A nanobody against a mixed polar and nonpolar site on a bacterial orphan protein

A surface that mixes hydrocarbon with charged and polar groups poses a double problem: a binder must cover the greasy parts without leaving buried polar atoms unpartnered. This site on a bacterial orphan protein was such a surface, largely helical and bordered by strand and loop. Every statement about binding here was inferred from predicted structures, with nothing measured.

The target sequence was: MVSKPNQIQTTSQYGLGDPDARFCVYVANRPPMLEYQALAQIQPLCRGEIALINQACGNGWRKVFNVYAKLLFALPQTPLFTFHQHAASWQDYRDSRLLQNGSDTALLFSAPQLEPVTDRIHIIAGRTFAKALLEQGLAAQLQWLTAEFAIDKRQRLLVCPYFDYRQLNNEKIDYLVSLIRQLETF

The starting nanobody was: QVQLAETGGGLVQPGGARTLSCAASESSIAYYNLGWYRQAPGKPRELVAEIKLIEITKYGDSLKGRFTISRDNAANTVNLQMNNLAPEDTALYYCNAKKMKVGGRDDYWGQGTQVTVSS

Predicted starting complex, target first:
Amino acid sequence: MVSKPNQIQTTSQYGLGDPDARFCVYVANRPPMLEYQALAQIQPLCRGEIALINQACGNGWRKVFNVYAKLLFALPQTPLFTFHQHAASWQDYRDSRLLQNGSDTALLFSAPQLEPVTDRIHIIAGRTFAKALLEQGLAAQLQWLTAEFAIDKRQRLLVCPYFDYRQLNNEKIDYLVSLIRQLETF
Amino acid sequence: QVQLAETGGGLVQPGGARTLSCAASESSIAYYNLGWYRQAPGKPRELVAEIKLIEITKYGDSLKGRFTISRDNAANTVNLQMNNLAPEDTALYYCNAKKMKVGGRDDYWGQGTQVTVSS
């Protein structure tokens, strides 16, 4: 039997969150903890686990989870987007729902698997990471809307700044929310 | 705060074509939904064309096929290509920019440019 190329085997998704998530954020690095460095699947988090990651991995990861929760909590309520219904604040949402089973959210460390017929939205966090994925063969045609934001409407794919409050501040979160909203109705 | 300036109006013969341009300053149009509106004397202002952040377009009911809106975020402009113009297209044409923000919505208008279709 001839061994298949790595490209076929790279269809596996791995990261943190809901295995059935329709809202998928992609980051270049994993938390530097043994259980996450060895992941080969999408693993739901338990309540309290984000706090443990923050304690073990420091401010960089705290900002990722905080910005992610802020983004989701800022989305208007729709049939698809009900994130803020589960919490009184973005902090409460982060701690009680984000990246847990049934949350509809994922933070993925594998490359996007782009599917032309799906409800899923793909968000690559970081311009540099997005360009690296394109160089590695990601089948997307990005239209750059600004220096930091890009879109592929057919693939329901967005590129935004990394999840850091200095790079993706509240104004840019509002912009990203507007892009997501327009993609949803596309 | 974005400032908008329309150009390209003037007198045109029936069946003619015209491109209106709206140059933005003080802010990037990339962050705005953009549109063209028009108002003929004695009539309410009406939507001509709208182009959203991700370049989805919408046109006034009777204008589809004759008018085309486009945006150029790098040049900081939004344009309206008008073809097969008729006297009923005579109006003052306004550029518009809309942006949602915390605490409300920013909604900006240009001064308008007159298009007159006559023989």

Residues were numbered sequentially along each chain, without an antibody numbering scheme. Each step made one or two swaps in the binder's baseline, the best design up to that point.

Step 1 changed leucine 53 to isoleucine in CDR2. The leucine lay against the target's Tyr175, Ser178, Leu179 and Gln182, and its backbone hydrogen-bonded to Gln182. The calculation strongly disfavored the swap, and no reliable complex emerged. Isoleucine has the same atoms but branches closer to the backbone, so this patch probably discriminated by shape as well as hydrophobicity.

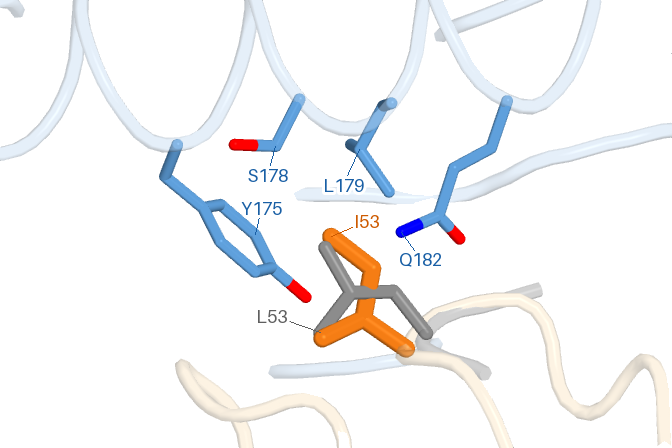
Leucine 53 to isoleucine beside target Tyr175, Ser178, Leu179 and Gln182, with the old side chain gray, the new one orange and target residues blue. These views use one predicted model apiece and draw its polar contacts as dashes; a bond that most other predictions lack is treated as absent in the text.

Step 2 changed valine 102 to arginine in CDR3, where the valine only grazed the target's Asp174. The variant came out ahead in the prediction and became the baseline. Arg102 rested against Asp174 and formed a salt bridge with it. The likely benefit was a polar partner for a carboxylate to which the valine side chain could offer no hydrogen bond.

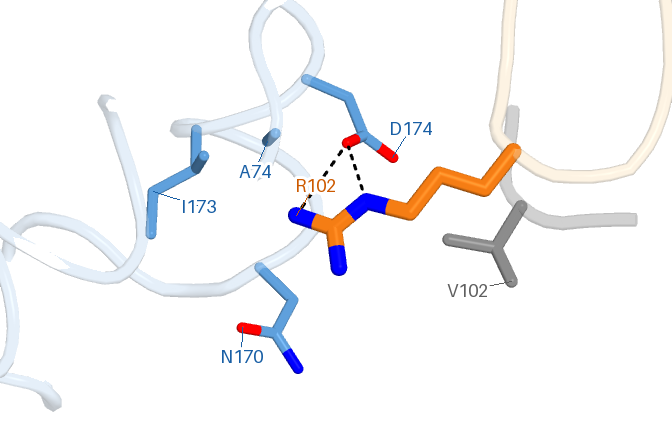
Valine 102 to arginine, with target Ala74, Asn170, Ile173 and Asp174.

Step 3 changed tyrosine 31 to leucine in CDR1. The ring had contacted the target's Thr146 and Tyr175. Predicted binding was much weaker, and the swap was dropped. Leu31 retained only Tyr175, and the hydrogen bond from binder framework residue Asn73 to the backbone of target Leu145 disappeared. A smaller aliphatic group probably could not replace the broad face of an aromatic ring.

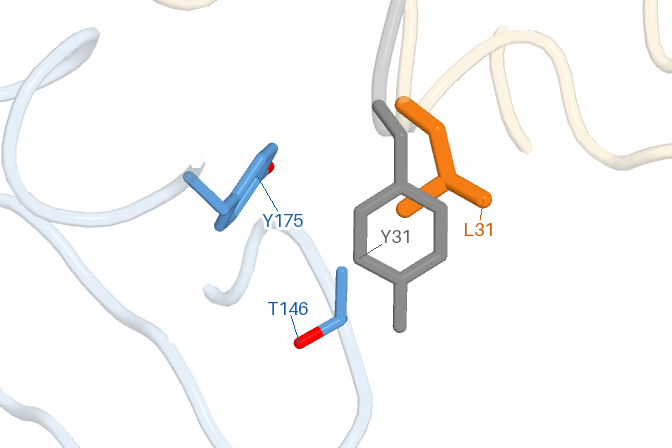
Tyrosine 31 to leucine, with target Thr146 and Tyr175.

Step 4 combined leucine 53 to valine with arginine 102 to tyrosine. The leucine had covered the target helix from Tyr175 to Gln182, and the arginine had paired with target Asp174. The design ranked far worse and was set aside. It could not be placed on the target with confidence. Valine shares isoleucine's early branch and tyrosine lacks arginine's charge, so either swap could have been responsible.

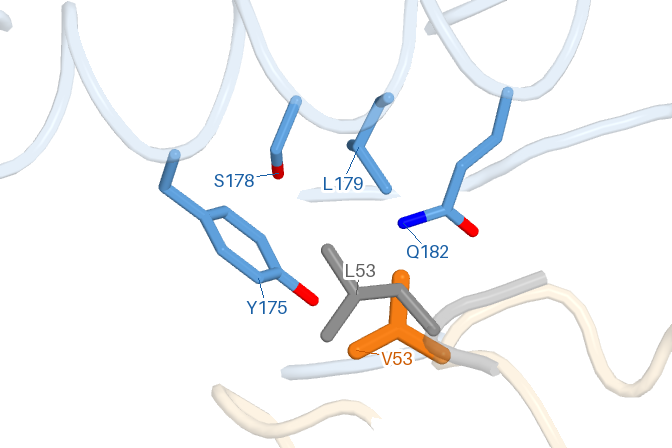
Leucine 53 to valine, with target Tyr175, Ser178, Leu179 and Gln182.

Step 5 changed tyrosine 31 to arginine and isoleucine 54 to leucine. Tyr31 had touched target Thr146 and Tyr175. Ile54, in CDR2, had nestled against target Ile151, Lys153 and Gln182, with backbone hydrogen bonds to the latter two. The pair fell far behind in the prediction, leaving the baseline unchanged. No dependable binding arrangement was found. Loss of the ring might have sufficed, but the altered branching at 54 could also have mattered.

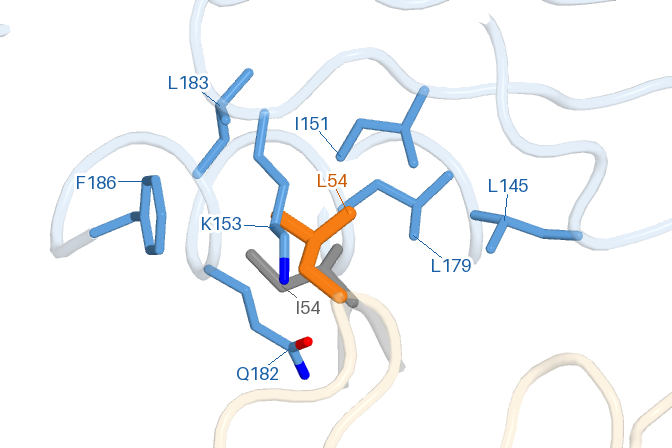
Isoleucine 54 to leucine, overlaid on the earlier design's complex, with target Leu145, Ile151, Lys153, Leu179, Gln182, Leu183 and Phe186.

Step 6 paired leucine 53 to proline with isoleucine 54 to leucine. Together the original residues spanned the target from Tyr175 to Ile151 and Lys153, and both hydrogen-bonded to Gln182 through their backbones. This combination was predicted to be very harmful and was discarded. The model gave no trustworthy complex. Proline restricts the backbone and lacks an amide hydrogen, which may have distorted the loop, although its effect was not separated from that of Leu54.

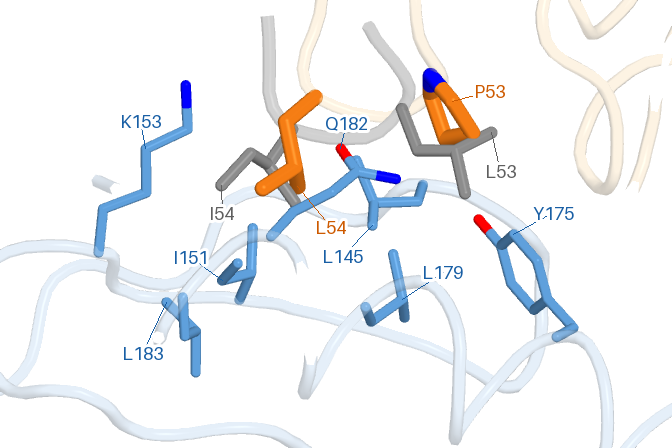
Leucine 53 to proline and isoleucine 54 to leucine, with target Leu145, Ile151, Lys153, Tyr175, Leu179, Gln182 and Leu183.

Step 7 changed tyrosine 31 to methionine and glutamate 55 to aspartate. The tyrosine had lain against target Thr146 and Tyr175, while the CDR2 glutamate hydrogen-bonded to target Gln143. The variant ranked much worse and was not kept. Met31 touched Glu171 and Tyr175 of the target, and Asp55 preserved the bond to Gln143. These modest contact changes did not explain so large a drop, though the missing ring was again a suspect.

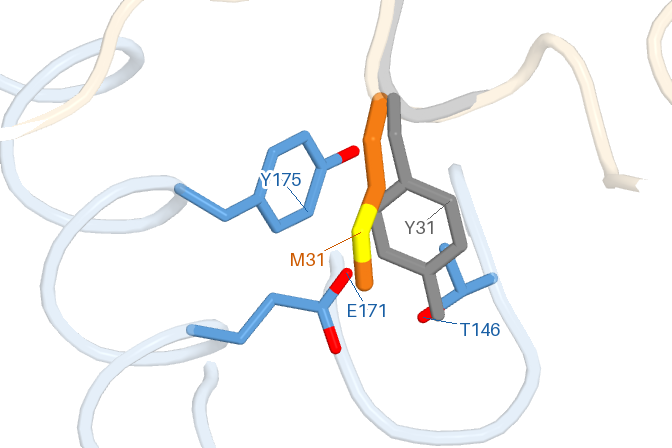
Tyrosine 31 to methionine, with target Thr146, Glu171 and Tyr175.

Step 8 combined alanine 30 to arginine with glutamate 55 to aspartate. Ala30, in CDR1, had a backbone hydrogen bond to target Tyr175, and Glu55 reached target Gln143. The calculation heavily disfavored the pair, so the baseline stood. The binder's position on the target became uncertain. Arginine may have crowded a spot that suited a methyl group, or the shorter acid may have been costly; neither was tried alone.

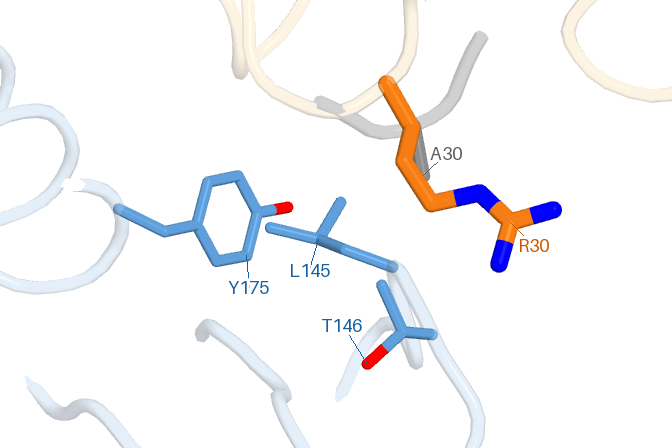
Alanine 30 to arginine, with target Leu145, Thr146 and Tyr175.

Step 9 changed lysine 99 to arginine in CDR3, where the lysine formed a salt bridge with target Glu171. The swap was predicted to be helpful and joined Arg102 in the baseline. The salt bridge persisted, while binder Tyr31 gained contact with Glu171 and binder Lys101 with target Asp174. Tyr31 left target Thr146, and the bond from binder Ala30 to target Tyr175 was lost. Arginine's flat guanidinium group can engage both oxygens of a carboxylate, and it may have settled the binder toward these acids.

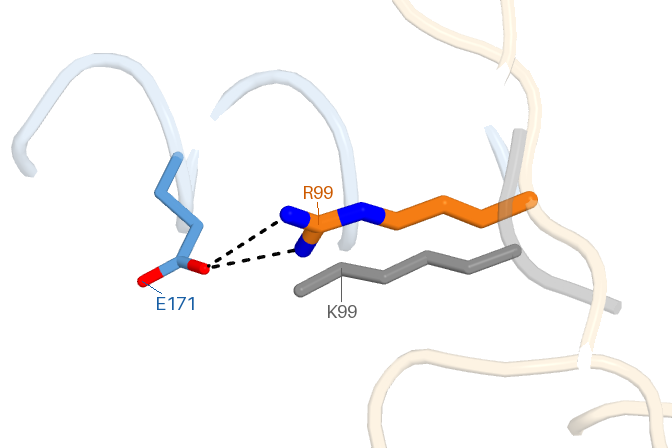
Lysine 99 to arginine, with target Glu171.

Step 10 changed leucine 53 to isoleucine and isoleucine 54 to valine, at the positions that flanked target Gln182 and bonded to it through their backbones. Predicted binding was far weaker, and both swaps were abandoned. Ile53 still touched target Tyr175, Ser178 and Leu179, but Val54 touched only Gln182, and their backbone hydrogen bonds were gone. Binder Asn33 and Lys52 also lost Gln182, and Glu55 lost target Gln143. A new hydrogen bond from binder Ser27 to target Glu171 did not compensate. The reshaped side chains apparently unseated CDR2 and the polar network around it.

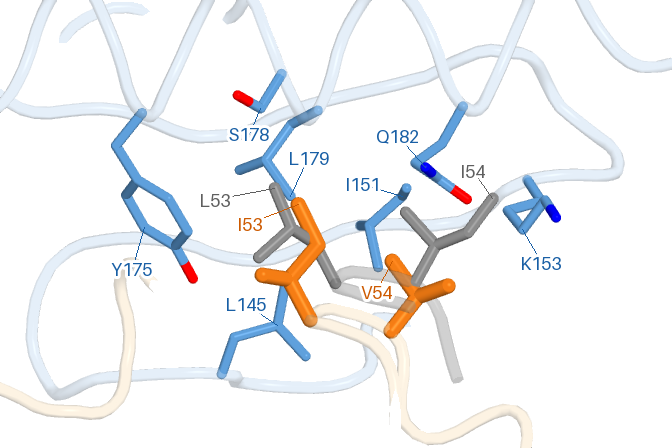
Leucine 53 to isoleucine and isoleucine 54 to valine, with target Leu145, Ile151, Lys153, Tyr175, Ser178, Leu179 and Gln182.

Step 11 changed leucine 53 to lysine, at the contact with target Tyr175, Ser178, Leu179 and Gln182. The design came out far behind in the prediction, and leucine stayed. No convincing complex was obtained. Lysine probably lacked the shape to fill this uncharged patch, and burying its ammonium group would have added a desolvation cost.

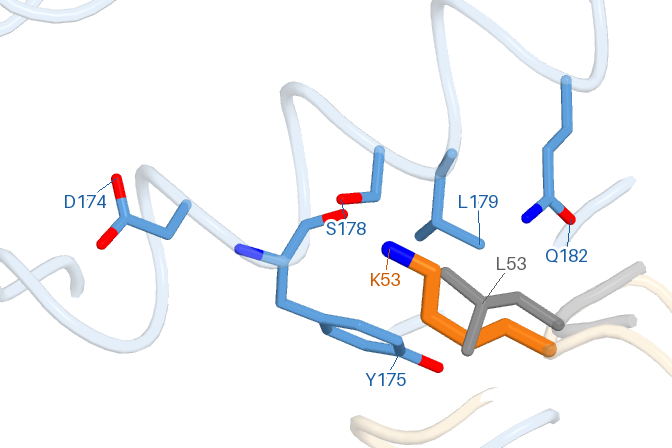
Leucine 53 to lysine, overlaid on the earlier design's complex, with target Asp174, Tyr175, Ser178, Leu179 and Gln182.

Step 12 changed lysine 52 to glycine, removing a CDR2 side chain that leaned on target Gln182. The variant ranked worse and was not carried forward. Gly52 hardly reached Gln182, and binder Tyr31 lost target Glu171, although binder Ala30 regained its bond to target Tyr175. Lost packing and a more flexible loop were both plausible causes.

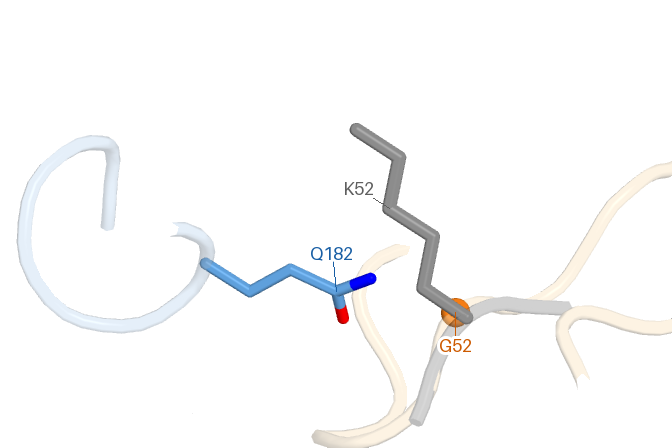
Lysine 52 to glycine, with target Gln182.

Step 13 changed isoleucine 54 to glutamate, where the isoleucine met target Ile151, Lys153 and Gln182. The swap was strongly disfavored by the calculation and left out. The model found no secure placement for the binder. Although Lys153 offered an opposite charge, the surroundings were largely hydrocarbon and probably suited a close-fitting nonpolar group better than a carboxylate.

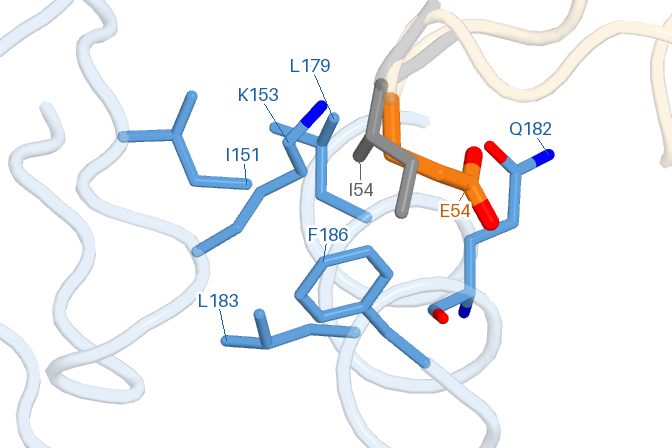
Isoleucine 54 to glutamate, overlaid on the earlier design's complex, with target Ile151, Lys153, Leu179, Gln182, Leu183 and Phe186.

Step 14 changed arginine 99 to leucine, at the salt bridge with target Glu171. Predicted binding weakened sharply, so arginine remained. Leu99 made no lasting contact with the target, and binder Tyr31 also lost Glu171, while the bond from binder Ala30 to target Tyr175 returned. Since lysine and arginine both paired with Glu171, a long, positive side chain seemed to be what this position needed.

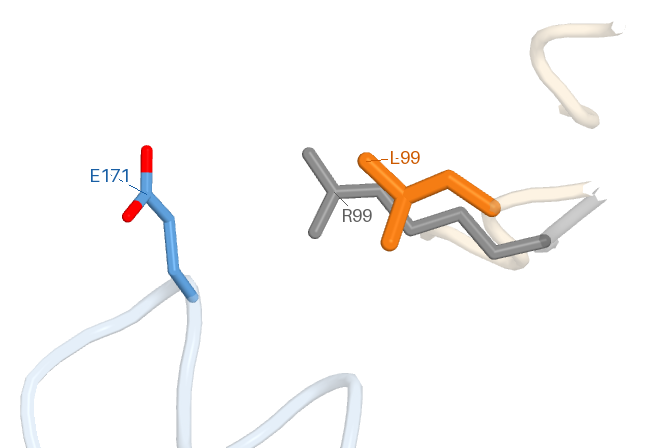
Arginine 99 to leucine, with target Glu171.

Step 15 combined asparagine 33 to aspartate in CDR1 with arginine 102 to serine. The asparagine hydrogen-bonded to target Gln182, and the arginine touched target Ala74 and formed its salt bridge with Asp174. The pair was favored by the calculation and became the baseline. Asp33 kept the bond to Gln182, and Ser102 hydrogen-bonded to Asp174 through its backbone. A charged acceptor may have suited the glutamine better, or serine may have let CDR3 sit closer, but neither swap could be credited alone. The salt bridge at 102 appeared replaceable, at least alongside Asp33.

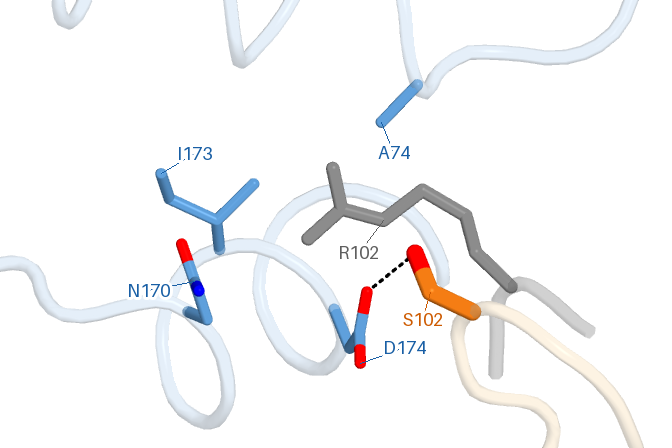
Arginine 102 to serine, with target Ala74, Asn170, Ile173 and Asp174.

That design was the best overall. It differed from the start by Asp33, Arg99 and Ser102, ranked far better, and had a confidently predicted interface.

Its sequence was: QVQLAETGGGLVQPGGARTLSCAASESSIAYYDLGWYRQAPGKPRELVAEIKLIEITKYGDSLKGRFTISRDNAANTVNLQMNNLAPEDTALYYCNAKRMKSGGRDDYWGQGTQVTVSS

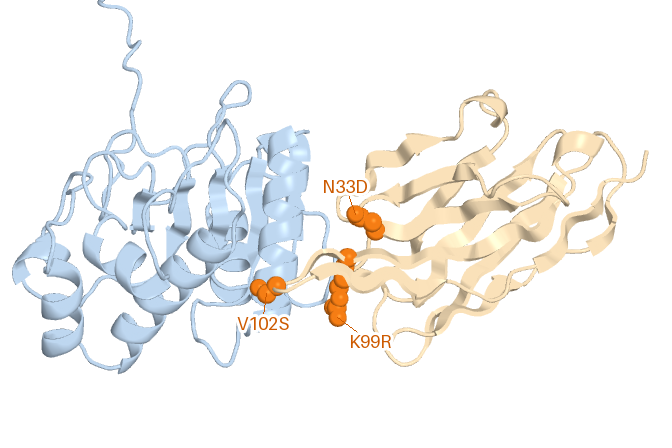
The final complex, with the target pale blue, the binder pale orange and side chains that differ from the start shown as orange spheres.

The predictions favored a precisely shaped nonpolar center in CDR2. Binder Leu53 covered target Tyr175, Ser178 and Leu179, and Ile54 lay against Ile151, Lys153 and Phe186, while their backbones hydrogen-bonded to Gln182 and, from Ile54, to Lys153. Beside this center, the calculation preferred an aromatic ring at binder position 31 against target Tyr175, and lysine over glycine at 52. The best design also had hydrogen-bonding side chains at 33 and 55 for target Gln182 and Gln143.

At the target's acidic edge, the predictions favored a positive side chain at binder position 99 for Glu171, with arginine ahead of lysine, and a polar contact from 102 to Asp174, which the backbone could supply. The changes to avoid, by the same calculations, were altered branching at 53, charge at 53 or 54, loss of the ring at 31, and a nonpolar residue at 99.